Q: What is the target?

A: A diguanylate cyclase from Gemmatimonadota, possibly just one domain of it.

Q: And the site?

A: A mostly helical surface with exposed hydrophobic side chains among charged ones, faced by a two-helix minibinder. All structures and binding effects here are computational predictions, with no experimental measurements behind them.

Q: The target sequence is: MIDRAYQLEDARFAKERYEWLATTDPLTGCFNRRELLDRLEMEHERVHRYGMDVSVLMIDLDLFKRVNDTRGHLAGDTVLRKVGGLLRSELRSVDTVARFGGDEFVVILPETSLSGARALADRIRQRIASTDFADDETPIQLTASVGVTMIKADETDEPEVILDRVDGILYTAKDEGRNVVRS

The starting binder, our first reference, is: SADEEEEREFEAELKALALRLDELQEEIFRVEEEYQRALRDKAGADSEEERARLEARYDELRKQYQRLLEQFRAVYDEYKEMKKERRRRRAAQ

A model of the two together, with the target as the first chain:
Amino acid sequence: MIDRAYQLEDARFAKERYEWLATTDPLTGCFNRRELLDRLEMEHERVHRYGMDVSVLMIDLDLFKRVNDTRGHLAGDTVLRKVGGLLRSELRSVDTVARFGGDEFVVILPETSLSGARALADRIRQRIASTDFADDETPIQLTASVGVTMIKADETDEPEVILDRVDGILYTAKDEGRNVVRS
Amino acid sequence: SADEEEEREFEAELKALALRLDELQEEIFRVEEEYQRALRDKAGADSEEERARLEARYDELRKQYQRLLEQFRAVYDEYKEMKKERRRRRAAQ
């Protein structure tokens, strides 16, 4: 009696699951590196076509290796999972957050000025610094360094060049003492 | 006709890819379930030997999960490209 409606719903579930598995880092619930590159390319094209600015953040967890070394890989995975949730909670549905590397995250902010992006980056930095990431009684606290850049309307840089640029800015943040935002 | 047979082969290949995606998804979910069980067992471990064994099991499951995801994504790319081609052919008619 309801087999037809049930079958249609099952097919929709399967399609949504395919997309999720293809695009998502299952540990953090953020997009994966590959989906990030596709979205960055799409936003680059939109900037060119419509002339709106897009900001990009690169976030690196300071001294994350030490968490793995002292508390084990399961504890490090717990930190990454909670950071991913924290990042997703700070963003609009139009924003993109992806796990780019082991402890690196990238955020794409459509229609966002540099000053707006810096404000968000600093709010994220502060929330990470004030969060206990442990699942047990022994606290895990750490900080993040953030690089910020823009894709401007007259920008011709390819996505990989934009990522290299923000990575260089992030390196400056780490070199200047960590736990800071740079642009 | 040859055109009709070519279209049937195209649709059969698309179906085969979808079935492969379903199989991989099922395997991924089974491995994920074992992963969650390993996390629960580690929380209850009361010896160094048991903790080390569970850590090794966790690492093994992580590697298996990654291999399955890589296979899934390769098949998904092919599936997605064939769906794009089908839309292109239908739009040209």
């Amino acid at each position: 009696m309801i087999d037809r409606a049930y079958q249609l719903e099952d097919a929709r579930f399967a399609k949504e699951r395919y997309e999720w598995l293809a695009t998502t880092d299952p540990l953090t619930g953020c997009f994966n590196r590959r989906e990030l590159l596709d979205r960055l390319e799409m936003e680059h094209e939109r900037v060119h076509r419509y002339g709106m600015d897009v900001s990009v953040l690169m976030i690196d967890l300071d001294l994350f290796k030490r968490v793995n070394d002292t508390r084990g890989h399961l504890a490090g995975d717990t930190v990454l999972r909670k950071v991913g949730g924290l990042l997703r909670s700070e963003l609009r549905s139009v924003d993109t957050v992806a796990r780019f590397g082991g402890d690196e995250f990238v955020v794409i902010l459509p229609e966002t000025s540099l000053s707006g992006a810096r404000a968000l980056a600093d709010r994220i930095r502060q929330r990470i610094a004030s969060t206990d990431f442990a699942d047990d009684e022994t606290p895990i606290q750490l900080t993040a360094s953030v690089g910020v850049t823009m894709i401007k309307a007259d920008e011709t840089d390819e996505p990989e060049v934009i990522l290299d640029r923000v990575d260089g800015i992030l390196y400056t943040a780490k070199d200047e003492g960590r736990n800071v935002v740079r642009s | 006709s040859a055109d009709e047979e070519e279209e049937r082969e195209f649709e059969a290949e698309l179906k085969a890819l979808a079935l492969r995606l379903d199989e991989l998804q099922e395997e991924i979910f089974r491995v994920e379930e074992e992963y969650q069980r390993a996390l629960r067992d580690k929380a209850g471990a009361d010896s160094e030997e048991e903790r080390a064994r569970l850590e090794a099991r966790y690492d093994e499951l992580r590697k298996q999960y990654q291999r399955l995801l890589e296979q899934f994504r390769a098949v998904y790319d092919e599936y997605k490209e064939m769906k794009k081609e089908r839309r292109r052919r239908r739009a040209a008619q």

Round 1 makes A18E, A43R, K63A and R73L in the binder. Ala18 hydrogen-bonds through its backbone to target Tyr18, and Arg73 bonds to the target backbone at Leu21 and Thr24. The others lack steady contacts. What happens?

A: Predicted binding is improved, and this becomes the reference. The pose shifts, Glu18 keeps the backbone bond, and Leu73 packs against target Ala22 and Arg34. Removing a positive charge near that arginine may help, though no substitution is isolated.

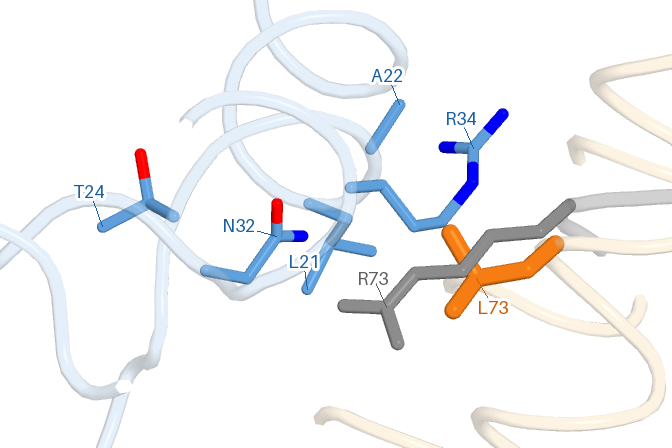
R73L near target Leu21, Ala22 and Arg34, with the old side chain gray, the new one orange and target residues blue. Each close-up shows one of several predicted models, with close polar atoms joined by dashes; the discussion ignores those that don't recur across predictions.

Q: Round 2 tries I28L, K42H, R43M and L73Q. Ile28 touches target Leu21, Lys42 target Leu74, and Leu73 target Ala22 and Arg34; Arg43 is free.

A: Predicted binding is unchanged, so the reference stays. In a shifted pose, Leu28 and His42 keep the same partners, while Gln73 bonds to the backbone of target Leu21, perhaps offsetting lost packing.

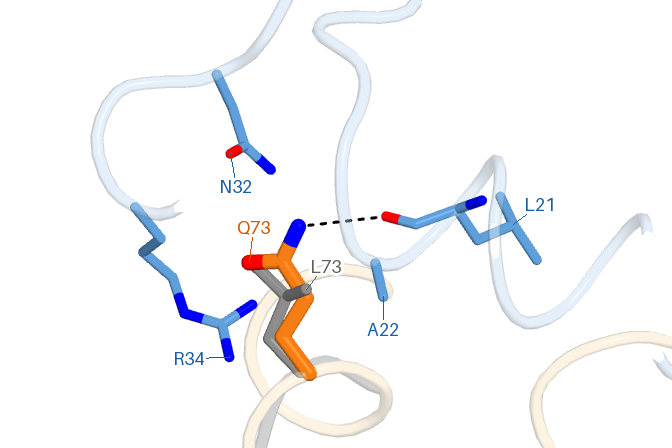
L73Q beside target Leu21, Ala22 and Arg34.

Q: Round 3 makes E11K and Q64R, where neither residue steadily touches the target. Any effect?

A: The pair is predicted to be harmless but is not kept. Neither new side chain engages the target, which probably explains it.

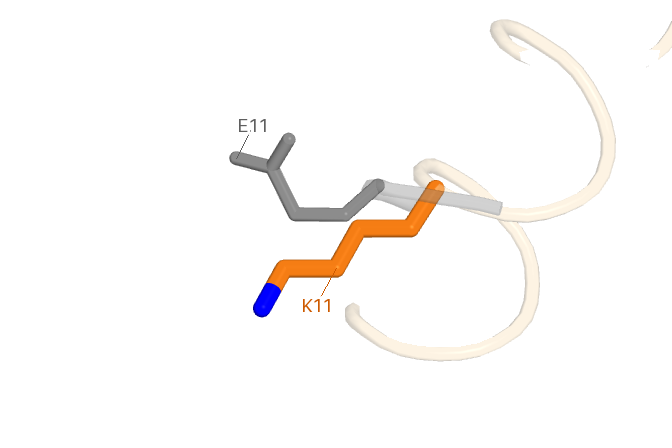
E11K, with no target residue close enough to draw.

Q: Round 4 combines Q25R, R43A, Y65S and F72Y. Gln25 and Phe72 lie against target Tyr18 and Leu21, Tyr65 against target Pro26, and Arg43 is free.

A: This is computed to be neutral and is set aside. Arg25 still touches target Leu21, and Ser65 loses the proline. Tyr72 keeps both partners and bonds to target Tyr18's backbone, so an extra hydroxyl seems to fit.

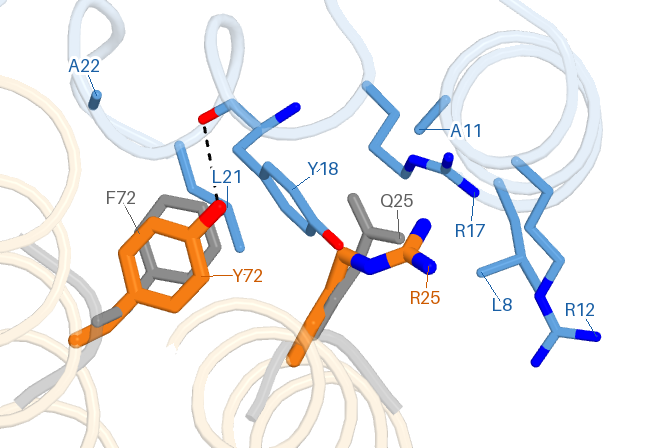
F72Y and Q25R near target Arg17, Tyr18 and Leu21.

Q: Round 5 brings Q25M, E32Q and Q66L. Of these residues, only Gln25 has steady partners, target Tyr18 and Leu21.

A: The set is predicted to diminish binding and is dropped. Met25 trades target Leu21 for Arg17, and Gln32 grazes target Leu8. Losing a polar tip at 25 might matter, but the contacts give no clear cause.

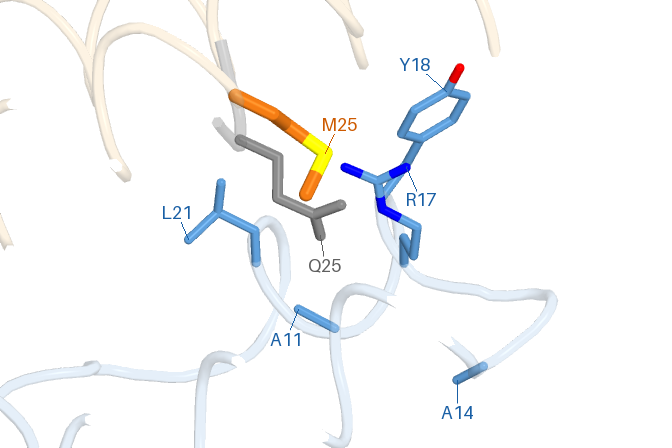
Q25M near target Arg17, Tyr18 and Leu21.

Q: Round 6 is Y35H, Y76H and D77F. Tyr35 brushes target Leu27 and Asp77, Tyr76 rests on target Tyr18 and Ala22, and binder Asp77 forms a salt bridge with target Arg34.

A: Predicted binding is greatly reduced, with no reliable pose, so the reference stands. Phenylalanine cannot form that salt bridge, and histidine offers less hydrophobic surface; either could contribute.

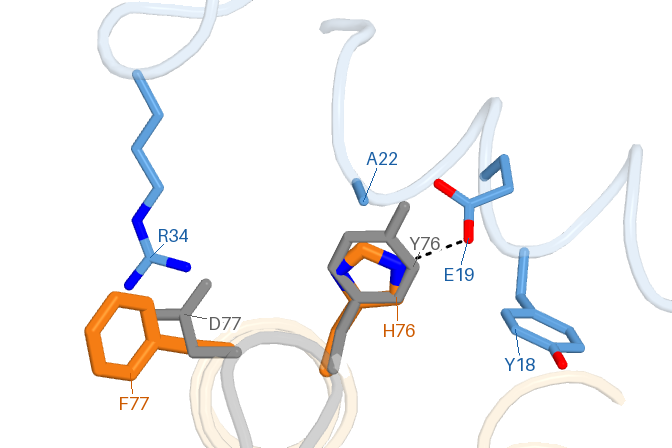
Y76H and D77F with target Tyr18, Ala22 and Arg34.

Q: What of Q25K and F72L in round 7? Both original residues contact target Tyr18 and Leu21, and Phe72 also reaches target Ala22.

A: They are predicted to be very harmful and are discarded. The binder cannot be placed with confidence. Since arginine at 25 and tyrosine at 72 are tolerated, the missing ring is the likelier cause, though lysine is not cleared.

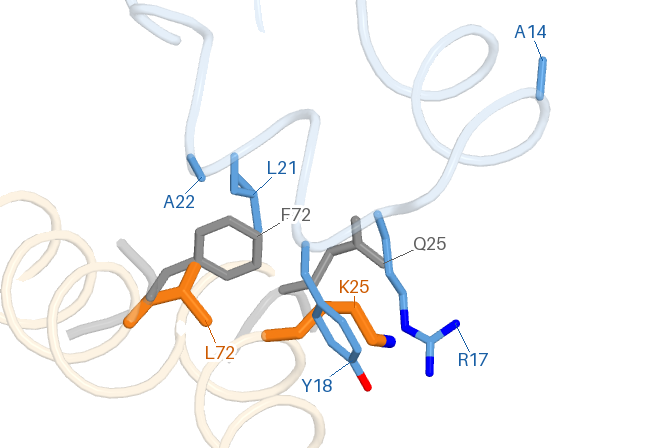
Q25K and F72L around target Tyr18 and Leu21.

Q: Round 8 makes E18D and D22W. Glu18's backbone and Asp22 both hydrogen-bond to target Tyr18.

A: The pair is computed to be unfavorable and is not kept. Neither replacement holds a steady contact, suggesting that bulk is a poor exchange for these hydrogen bonds.

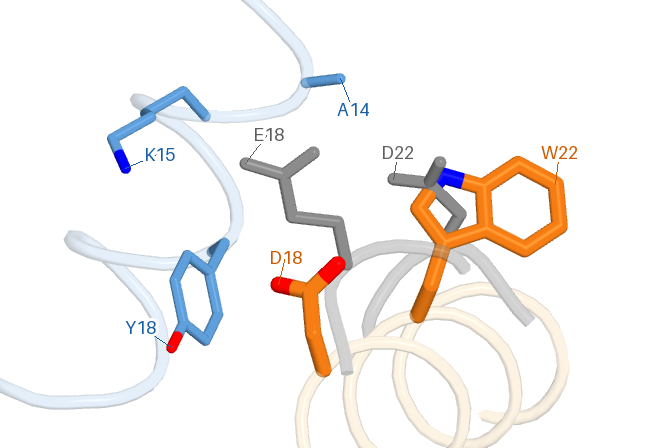
E18D and D22W near target Lys15 and Tyr18.

Q: Round 9 tries R62L, Y76L and D77Y. Arg62 pairs with target Asp77, Tyr76 covers target Tyr18 and Ala22, and binder Asp77 pairs with target Arg34.

A: This is predicted to diminish binding sharply and is dropped. No dependable pose emerges, plausibly because two salt bridges and an aromatic contact go at once.

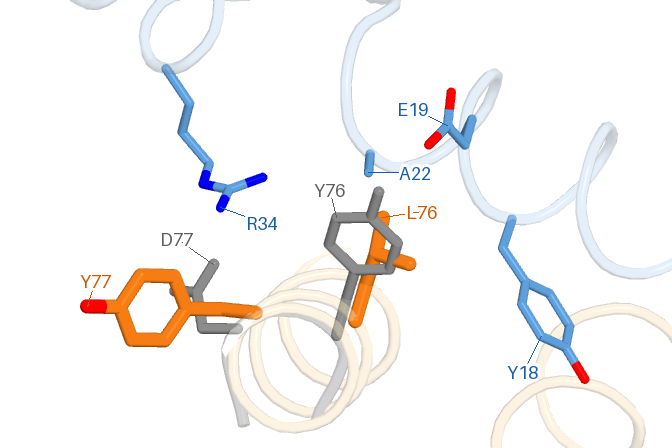
Y76L and D77Y laid onto the earlier pose, near target Tyr18, Ala22 and Arg34.

Q: Round 10 has Y35M, K42H and R86L. Tyr35 skims target Leu27 and Asp77, Lys42 leans on target Leu74, and Arg86 has no steady partner.

A: The trio is predicted to boost binding and becomes the reference. His42 stays on target Leu74, while Met35 and Leu86 make no lasting contact. The contacts do not explain the gain.

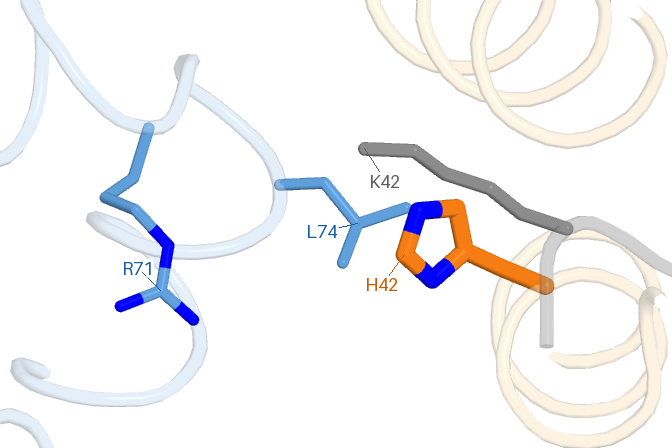
K42H beside target Arg71 and Leu74.

Q: Round 11 makes L21D, H42W, Y58Q and R62S. Binder Leu21 touches target Tyr18, His42 and Tyr58 touch target Leu74, and Tyr58 and Arg62 bond to target Asp77.

A: These are computed to be strongly unfavorable, with no trustworthy pose, and are discarded. A charge in a hydrophobic contact, added bulk by the target leucine and weaker pairing with its aspartate are all possible causes.

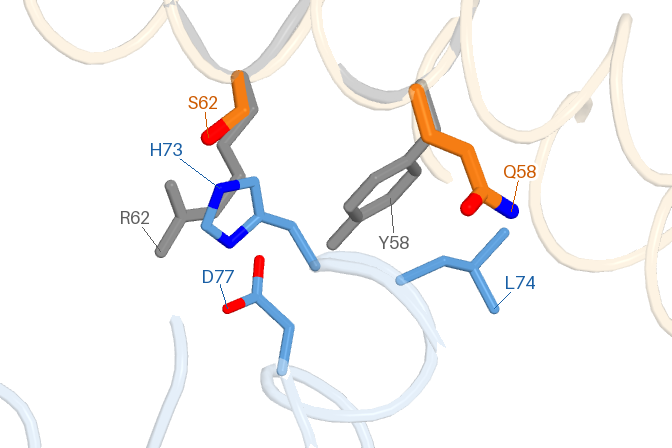
Y58Q and R62S laid onto the earlier pose, near target His73, Leu74 and Asp77.

Q: Round 12 pairs Y65L with K83I. Tyr65 sits on target Pro26, and Lys83 has no steady contact.

A: The pair is predicted to be helpful and is the new reference. The pose shifts: Leu65 leaves the proline, Ile83 meets target Ala11, and Leu86 reaches target Leu8. This longer hydrophobic strip on the second helix may account for the gain.

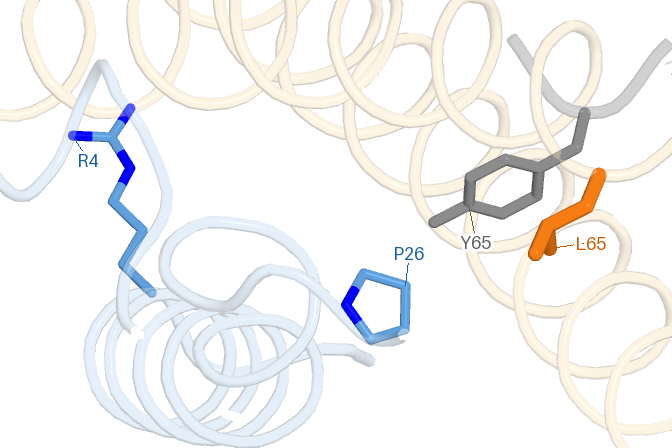
Y65L with target Arg4 and Pro26.

Q: Round 13 is E11H, Y58N, F72T and Y79L. Their target partners are Gln7 for Glu11, Leu74 and Asp77 for Tyr58, Tyr18 and Leu21 for Phe72, and Ala11 and Lys15 for Tyr79.

A: Predicted binding is steeply reduced and the pose is uncertain, so the reference holds. Removing three aromatic rings probably strips away too much packing.

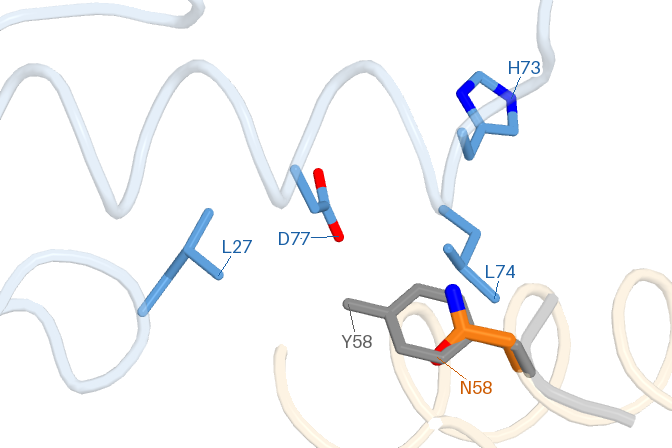
Y58N laid onto the earlier pose, near target Leu74 and Asp77.

Q: Round 14 makes K15R, Q64E and Y76F. Binder Lys15 grazes target Gln7 and Asp10, Gln64 is free, and Tyr76 lies on target Tyr18 and Ala22.

A: The set is predicted to be harmful and is not kept. Phe76 retains both partners and adds target Glu19, but Phe29 and Leu86 lose target Leu21 and Leu8, respectively. The hydroxyl may matter, though the contacts do not show why.

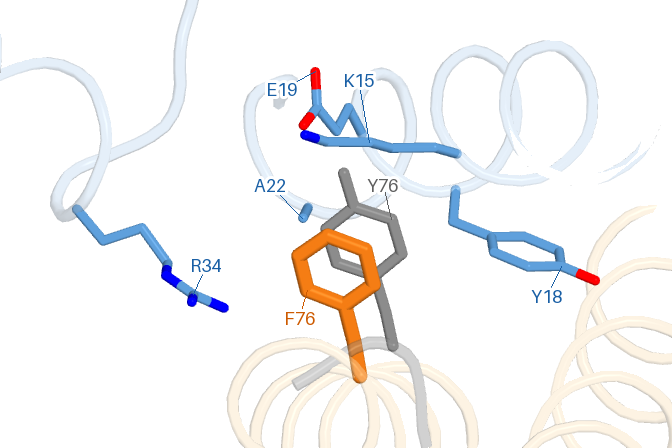
Y76F near target Tyr18, Glu19 and Ala22.

Q: Round 15 tries E18W, D22Y, Q25N and R62T. The first three residues all contact target Tyr18; Asp22 also pairs with target Arg17, and Arg62 with target Asp77.

A: This is computed to be highly unfavorable and is dropped. The pose shifts, with Trp18 and Asn25 on target Tyr18, Tyr22 hardly reaching it, and Thr62 disengaged. Arg43 also loses a salt bridge to target Asp135. Lost charge pairs are a likely cause, despite a new one between Glu32 and target Arg17.

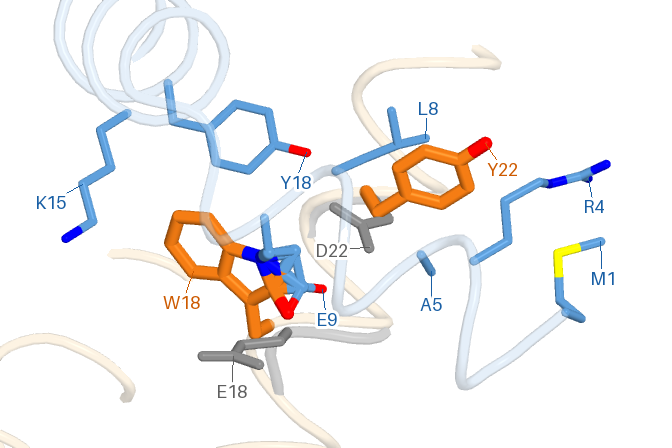
E18W and D22Y near target Lys15 and Tyr18, with the old binder laid onto the new pose.

Q: Round 16 makes E11K and R90M. Glu11 touches target Gln7, while Arg90 lies against target Arg4 and Leu8 and bonds to that arginine's backbone.

A: Predicted binding is unchanged, and the reference stays. Lys11 only brushes target Gln7, and Met90 keeps the packing. Relief of charge repulsion may balance the lost hydrogen bond.

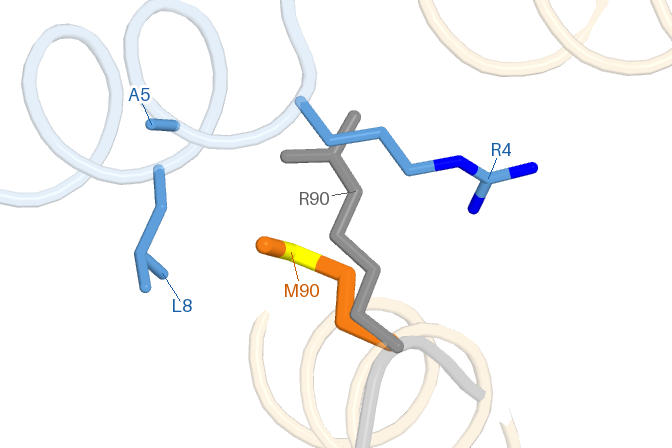
R90M beside target Arg4 and Leu8.

Q: Round 17 combines Q25R, E32Q, L73I and Y79W. Their target partners are Tyr18 and Leu21 for Gln25, marginally Pro26 for Glu32, Ala22 and Arg34 for Leu73, and Ala11 and Lys15 for Tyr79.

A: These are predicted to be harmless but are not adopted. Arg25 bonds to target Arg17's backbone, Ile73 keeps its partners, and Trp79 covers target Ala14 and Lys15. Similar contacts seem to replace the old ones.

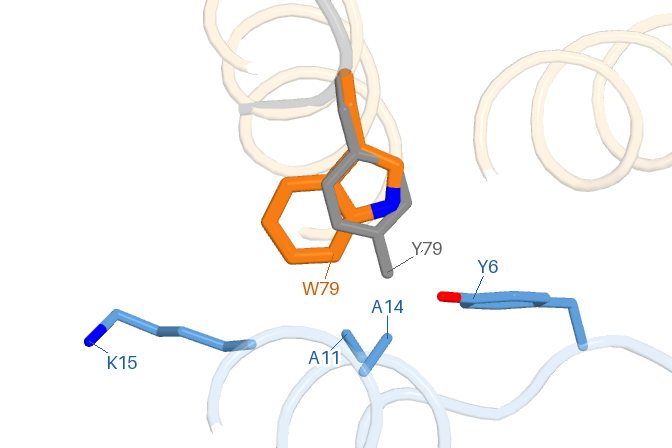
Y79W near target Ala11, Ala14 and Lys15.

Q: Which design is best overall?

A: The round 12 reference, carrying A18E, Y35M, K42H, A43R, K63A, Y65L, R73L, K83I and R86L. Its modelled interface is confident, and predicted binding is greatly improved over the start.

Its sequence is: SADEEEEREFEAELKALELRLDELQEEIFRVEEEMQRALRDHRGADSEEERARLEARYDELRAQLQRLLEQFLAVYDEYKEMIKELRRRRAAQ

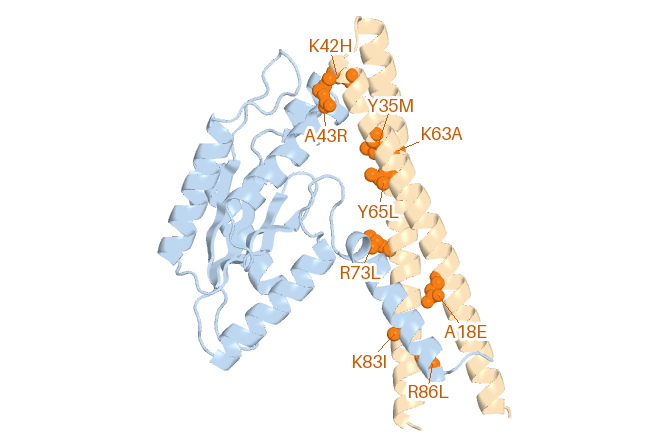
The final complex, with the target pale blue, the binder pale orange and side chains that differ from the start as orange spheres.

Q: What does this target want from a binder?

A: The predictions favor surrounding target Tyr18 and Leu21 with binder Leu21, an aromatic at 72, Tyr76, hydrogen bonds from Glu18's backbone and Asp22, and glutamine or arginine at 25. They favor binder Asp77 opposite target Arg34, with an uncharged residue at 73, and Tyr58 and Arg62 opposite target Leu74 and Asp77. An aromatic at 79 and hydrophobic residues at 83 and 86 suit the stretch from target Leu8 to Lys15.

They argue against removing the rings at 58, 72 and 76, breaking the salt bridges at 62 and 77, or putting a bulky aromatic at 22. Since substitutions come in groups, each preference remains an inference.